Researcher: How does a small protein grip a site that mixes exposed backbone, greasy side chains and acidic loops? The target is a GFA family protein from Ruegeria, and the binder is a 64-residue minibinder.

Target: MSCVTCHCDSCRRQCAAPMTTYFGVRDGQWCWTGEAPKTFNSSPGVERCFCPNCGTPISFRSQSMSDVLHLYVATLEDPNQLEPTLHVAHEEKLHWLKLGDDLPTCIGPDYTKVQPLP

Starting binder: QHGGYYFSYAIFKVKRGPPKKQRKLSKKEKKAAKAFLKAQGIDPKEIDNYDFLFIRPRRRRRHQ

Modeller: Every structure and outcome here is computed, and nothing is measured. At the start, the binder's first strand pairs with target Q29, C31 and T33, and its second with target T75 and E77.

Researcher: Take F7Y with R23L. Both are in binder loops, F7 grazing target E35 and R23 resting on target E77 and D78. How does the predicted favourability of binding change?

Modeller: It is essentially unaffected. Y7 finds no steady partner, and L23 lies against target D78 and Q81. The starting design remains the incumbent, our best so far.

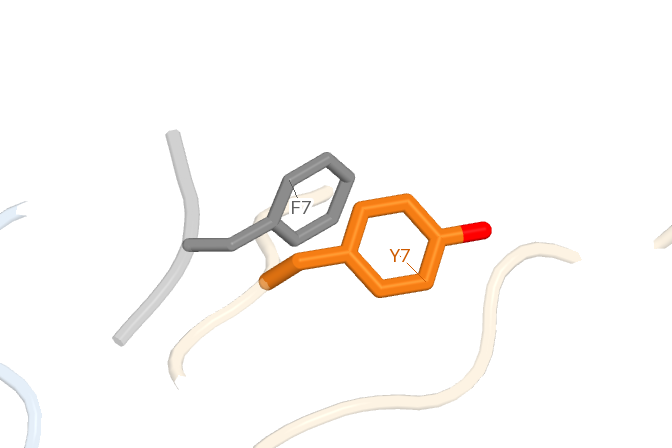
Binder swap F7Y, with no target residue near enough to draw; close-ups show old side chains in gray, new ones in orange and target residues in blue. The close-ups each come from a single predicted structure, whose polar contacts are dashed; a bond that most other predictions lack is treated as absent in the text.

Researcher: In the binder's first strand, F12 packs against target V25, W30 and L71. Does F12V give better predicted affinity than the incumbent?

Modeller: Yes, and it takes over. V12 touches only target V25, but binder Y9 and K13 add hydrogen bonds to target T33 and Q29, and binder K21 forms a salt bridge with target E83. Perhaps the smaller side chain lets the strand settle better.

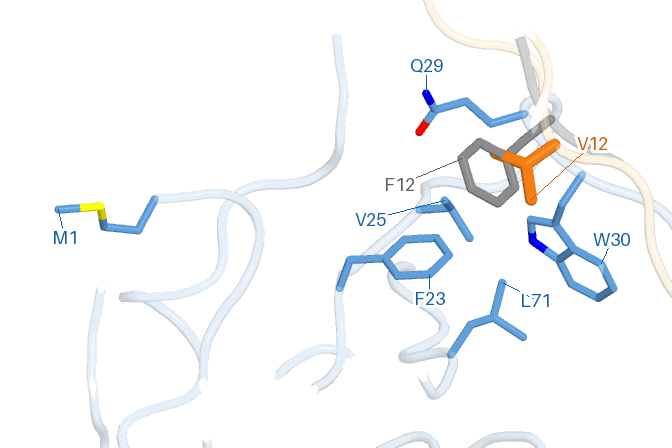
Binder swap F12V with target M1, F23, V25, Q29, W30 and L71.

Researcher: Further along that strand, K15 packs on target P118 and bonds to its backbone. Is K15R predicted to hurt binding?

Modeller: No, it is essentially unchanged, so K15 stays. Arginine keeps the charge and the backbone bond, and the lost packing seems to matter little.

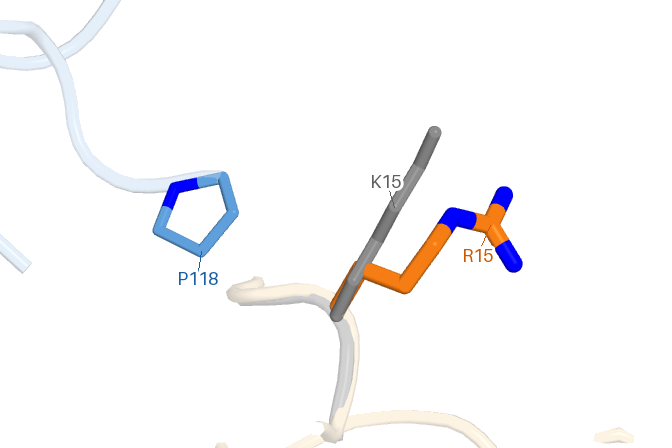
Binder swap K15R beside target P118.

Researcher: Binder loop residue Q22 has no steady target contact. Would you keep Q22R or drop it?

Modeller: Either way, predicted binding doesn't shift, and the incumbent stands. Arginine finds no partner either, so its charge apparently goes unused.

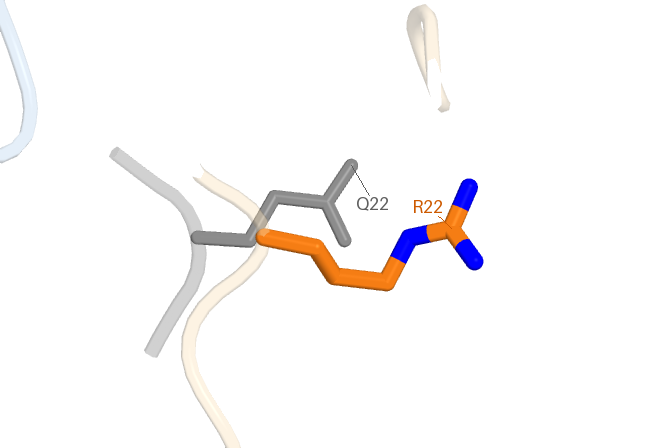
Binder swap Q22R, with no target residue close enough to show.

Researcher: Consider R23D with L53Y. Binder R23 lies on target E77, D78 and Q81, and second-strand L53 on target F23, Q81 and L82. Does this mutant show enhanced predicted affinity?

Modeller: No, it is comparable, and neither swap is adopted. D23 loses contact, as might be expected of an acid near acids. Y53 leaves target F23 but reaches M1 and L76. A loss and a gain could be cancelling.

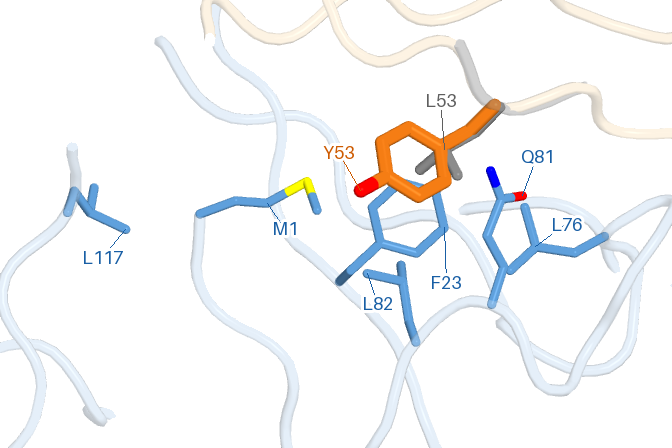
Binder swap L53Y with target M1, F23, L76, Q81, L82 and L117.

Researcher: Binder K20, in a loop, has no steady partner. Would you expect K20V to loosen the hold?

Modeller: No, the predicted hold tightens, making this the incumbent. V20 packs on target L117, binder P19 meets target L82, and binder K21 pairs with the backbone of target Q81. A hydrophobic side chain probably helps seat the loop against these leucines.

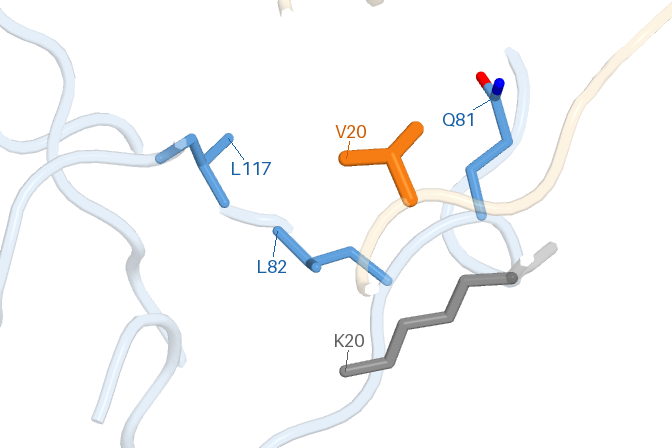
Binder swap K20V with target Q81, L82 and L117, the old binder overlaid on the new pose.

Researcher: What about A10F with P19N? First-strand A10 touches target W32, and binder loop residue P19 touches target L82, L117 and P118. What happens to predicted favourability?

Modeller: It barely moves, so the incumbent stays. F10 spreads across target W30, W32, P37, I58, L69 and L71. N19 hydrogen-bonds to target S2 but keeps only L117 of its old partners. The ring evidently fits, though the paired swap hides its own effect.

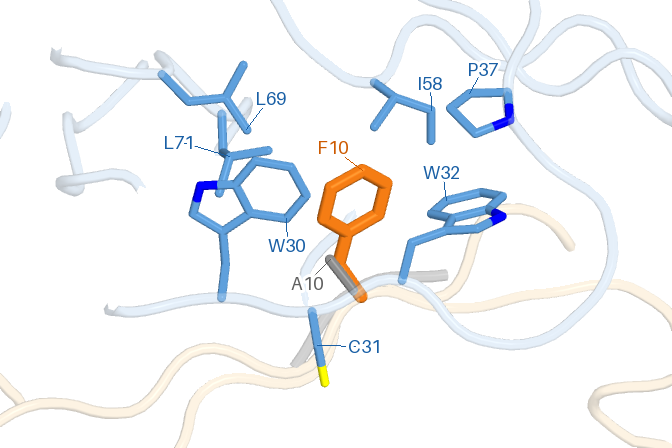
Binder swap A10F among target W30, C31, W32, P37, I58, L69 and L71.

Researcher: Binder K15 still has its packing and backbone bond with target P118. Does K15P bring better predicted affinity?

Modeller: No, about equal, and it is not carried forward. Proline keeps the packing but, having no amide hydrogen, loses the bond. That bond therefore looks dispensable.

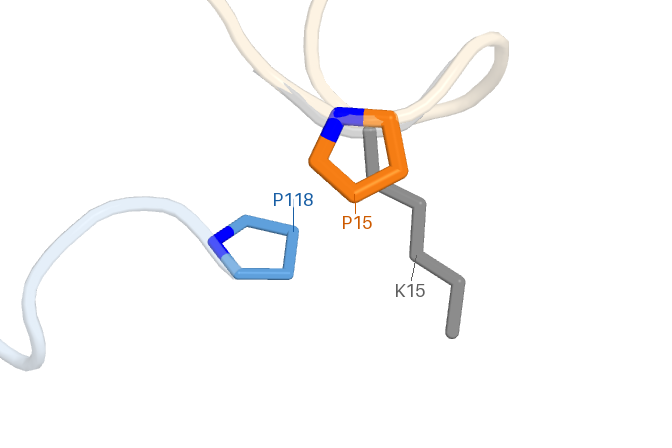
Binder swap K15P beside target P118.

Researcher: Take P57A with R58H, just past the binder's second strand. P57 touches target C51 and T56, hydrogen-bonding to the latter, and R58 touches target C54. Is the pair predicted to hurt?

Modeller: No, it helps, and both join the incumbent. A57 stays on target C51, while H58 stays on target C54 and bonds through its backbone to target T56. Removing proline may relax the loop, but the contacts change little and neither swap can take the credit alone.

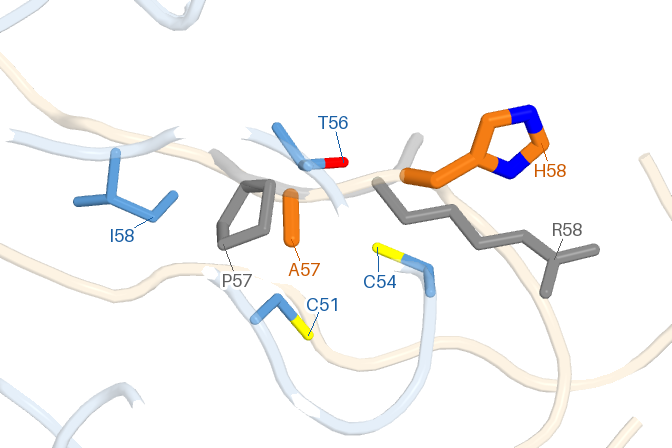
Binder swaps P57A and R58H with target C51, C54, T56 and I58.

Researcher: Second-strand R56 pairs with the backbone of target T75 and forms a salt bridge with target E77. Keep R56E or drop it?

Modeller: Drop it, because predicted binding suffers. The backbone pairing survives, but the salt bridge goes and binder E56 lies against target E77. Replacing attraction with like charges is the likely cause.

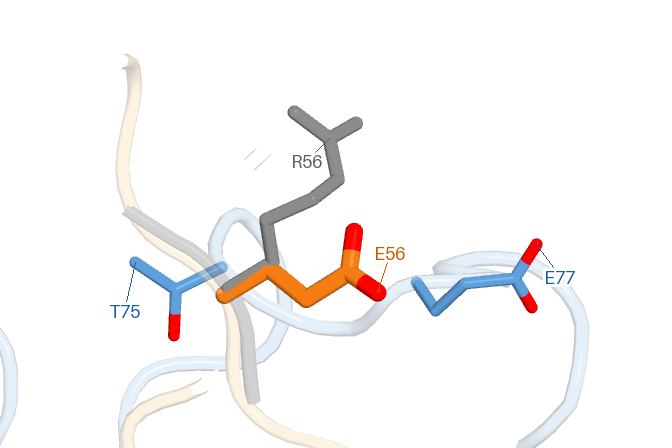
Binder swap R56E with target T75 and E77.

Researcher: R62, in the binder's tail, makes no lasting target contact. Does R62F enhance predicted affinity?

Modeller: No, it is comparable, and R62 remains. The ring also finds no partner, so it presumably has nothing to bury itself against.

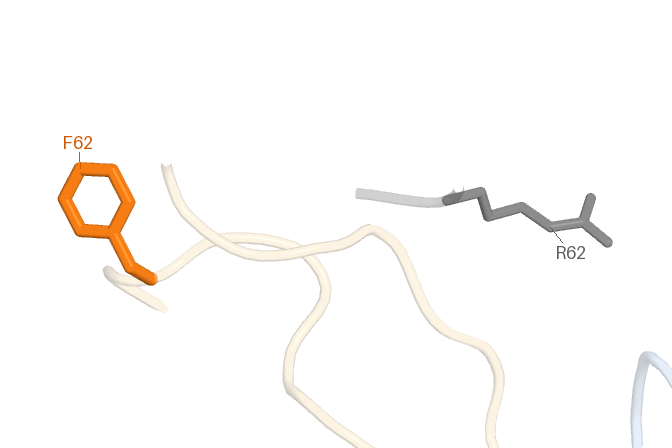
Binder swap R62F, the old binder overlaid on the new pose, with no target residue near enough to draw.

Researcher: First-strand Y9 hydrogen-bonds with target T33 and packs on target P37 and C51. Would you expect Y9E to loosen the hold?

Modeller: No, it is predicted to tighten it, giving a new incumbent. E9 gives up the ring's packing but extends the backbone pairing to target G34. Binder F7 now pairs with target E35 and packs on C51, and binder Y6 bonds to target N53. No salt bridge appears, so I infer that removing the ring lets the neighbouring loop close in.

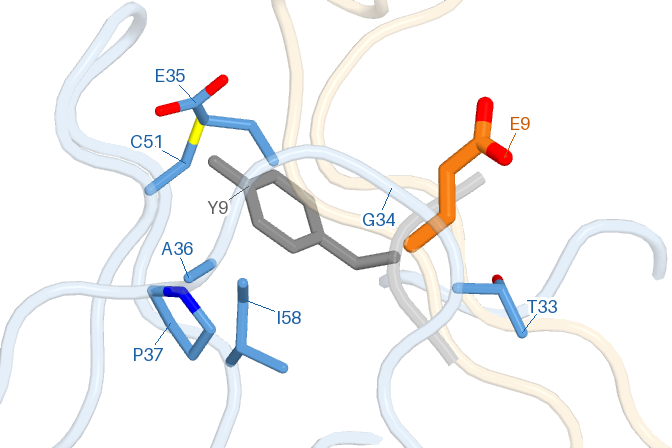
Binder swap Y9E with target T33, G34, E35, A36, P37, C51 and I58.

Researcher: Next door, binder A10 packs on target W32 and bonds through its backbone to target T33. How does A10T affect predicted favourability?

Modeller: It falls sharply, so alanine stays. T10 touches target W30 and W32, but its bond to T33 goes, as do those from binder Y6, E9 and A57 to target N53, G34 and T56. Size alone seems unlikely, since phenylalanine was tolerated in an earlier double mutant. Threonine's hydroxyl or its branching near the backbone may suit this greasy spot poorly.

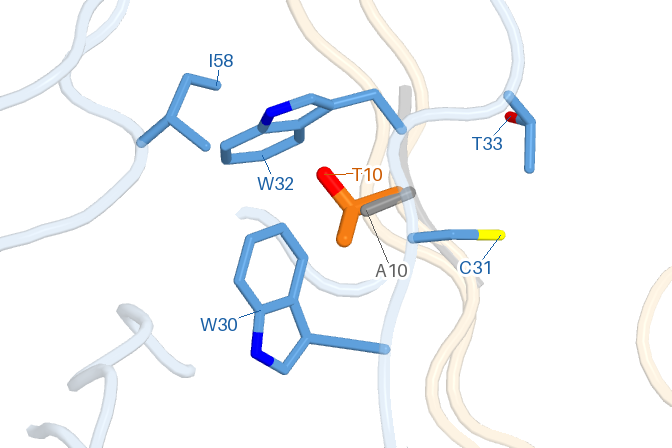
Binder swap A10T with target W30, C31, W32, T33 and I58.

Researcher: Consider V20A with L53A. Binder V20 rests on target L117, and binder L53 on target F23, L76 and Q81. Is predicted affinity better than the incumbent's?

Modeller: No, poorer, and both are discarded. The alanines only brush the target, and binder P19 and K21 lose their packing on target L82 and Q81. Lost hydrophobic burial is the probable reason, though I cannot divide the cost between the swaps.

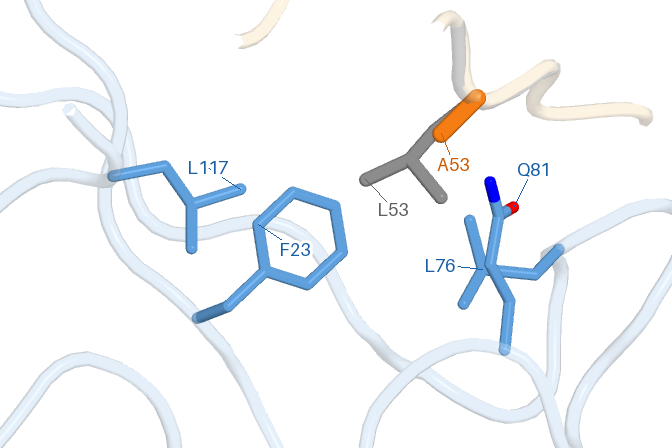
Binder swap L53A with target F23, L76, Q81 and L117.

Researcher: What of F7Y with I55V? Binder F7 now pairs with target E35 and covers C51, N53 and C54, while second-strand I55 touches target T75 and L76. Do they hurt predicted binding?

Modeller: No, it is essentially unchanged, and the incumbent holds. Y7 keeps the same partners, and V55 shifts to target I58 and L71. Both swaps are conservative, which probably explains the tolerance.

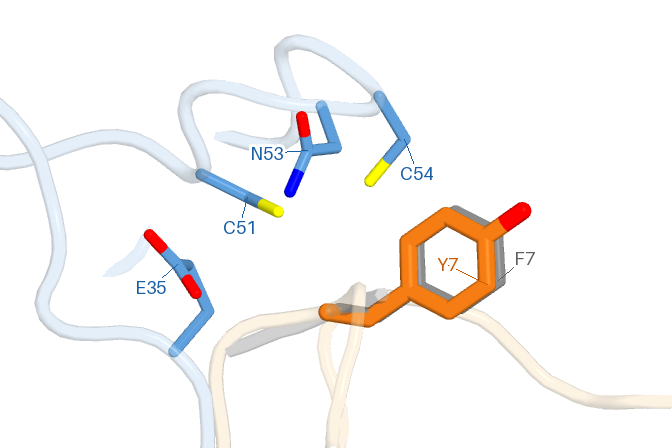
Binder swap F7Y with target E35, C51, N53 and C54.

Researcher: With binder F7 on those same target residues, would you keep F7H or drop it?

Modeller: Either way, predicted binding holds steady, so F7 stays. Histidine preserves the backbone pairing and the packing, suggesting that a more polar ring serves equally well.

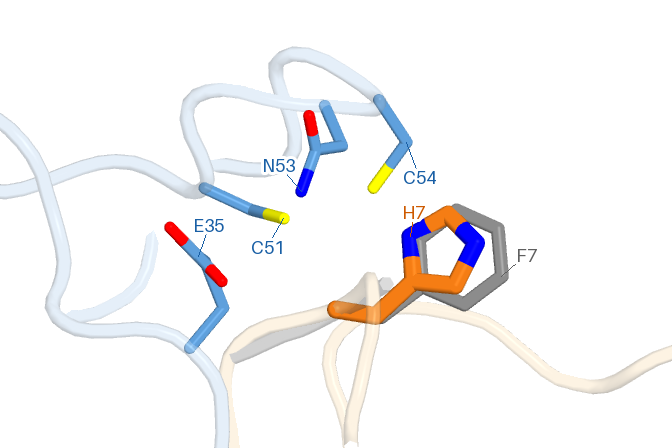
Binder swap F7H with target E35, C51, N53 and C54.

Researcher: Which design is best overall?

Modeller: The one carrying Y9E, F12V, K20V, P57A and R58H. Its predicted binding is far better than the starting design's, and its interface is modelled with confidence.

Final binder: QHGGYYFSEAIVKVKRGPPVKQRKLSKKEKKAAKAFLKAQGIDPKEIDNYDFLFIRAHRRRRHQ

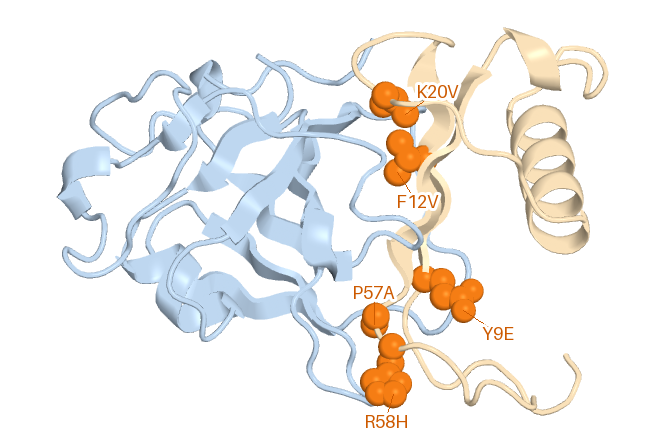
The final complex, with the target in pale blue, the binder in pale orange and side chains that differ from the start as orange spheres.

Researcher: What does this target want from a binder?

Modeller: The predictions favour backbone pairing along two stretches: binder positions 7, 9, 11 and 13 against target Q29 to E35, and binder 54 and 56 against target E77 and T75. On the first strand, they prefer glutamate at 9 and valine at 12 to the original rings, with alanine at 10. Position 7 accepts phenylalanine, tyrosine or histidine, and A57 with H58 suits the target's C51 to T56 loop.

They also favour hydrophobic bulk at binder 20 and 53, facing target L117, F23 and L76, and arginine at binder 56, opposite target E77. The swaps tried at binder 15, 22 and 62 offer little. The predictions argue against threonine at 10, glutamate at 56, and trimming both 20 and 53 to alanine.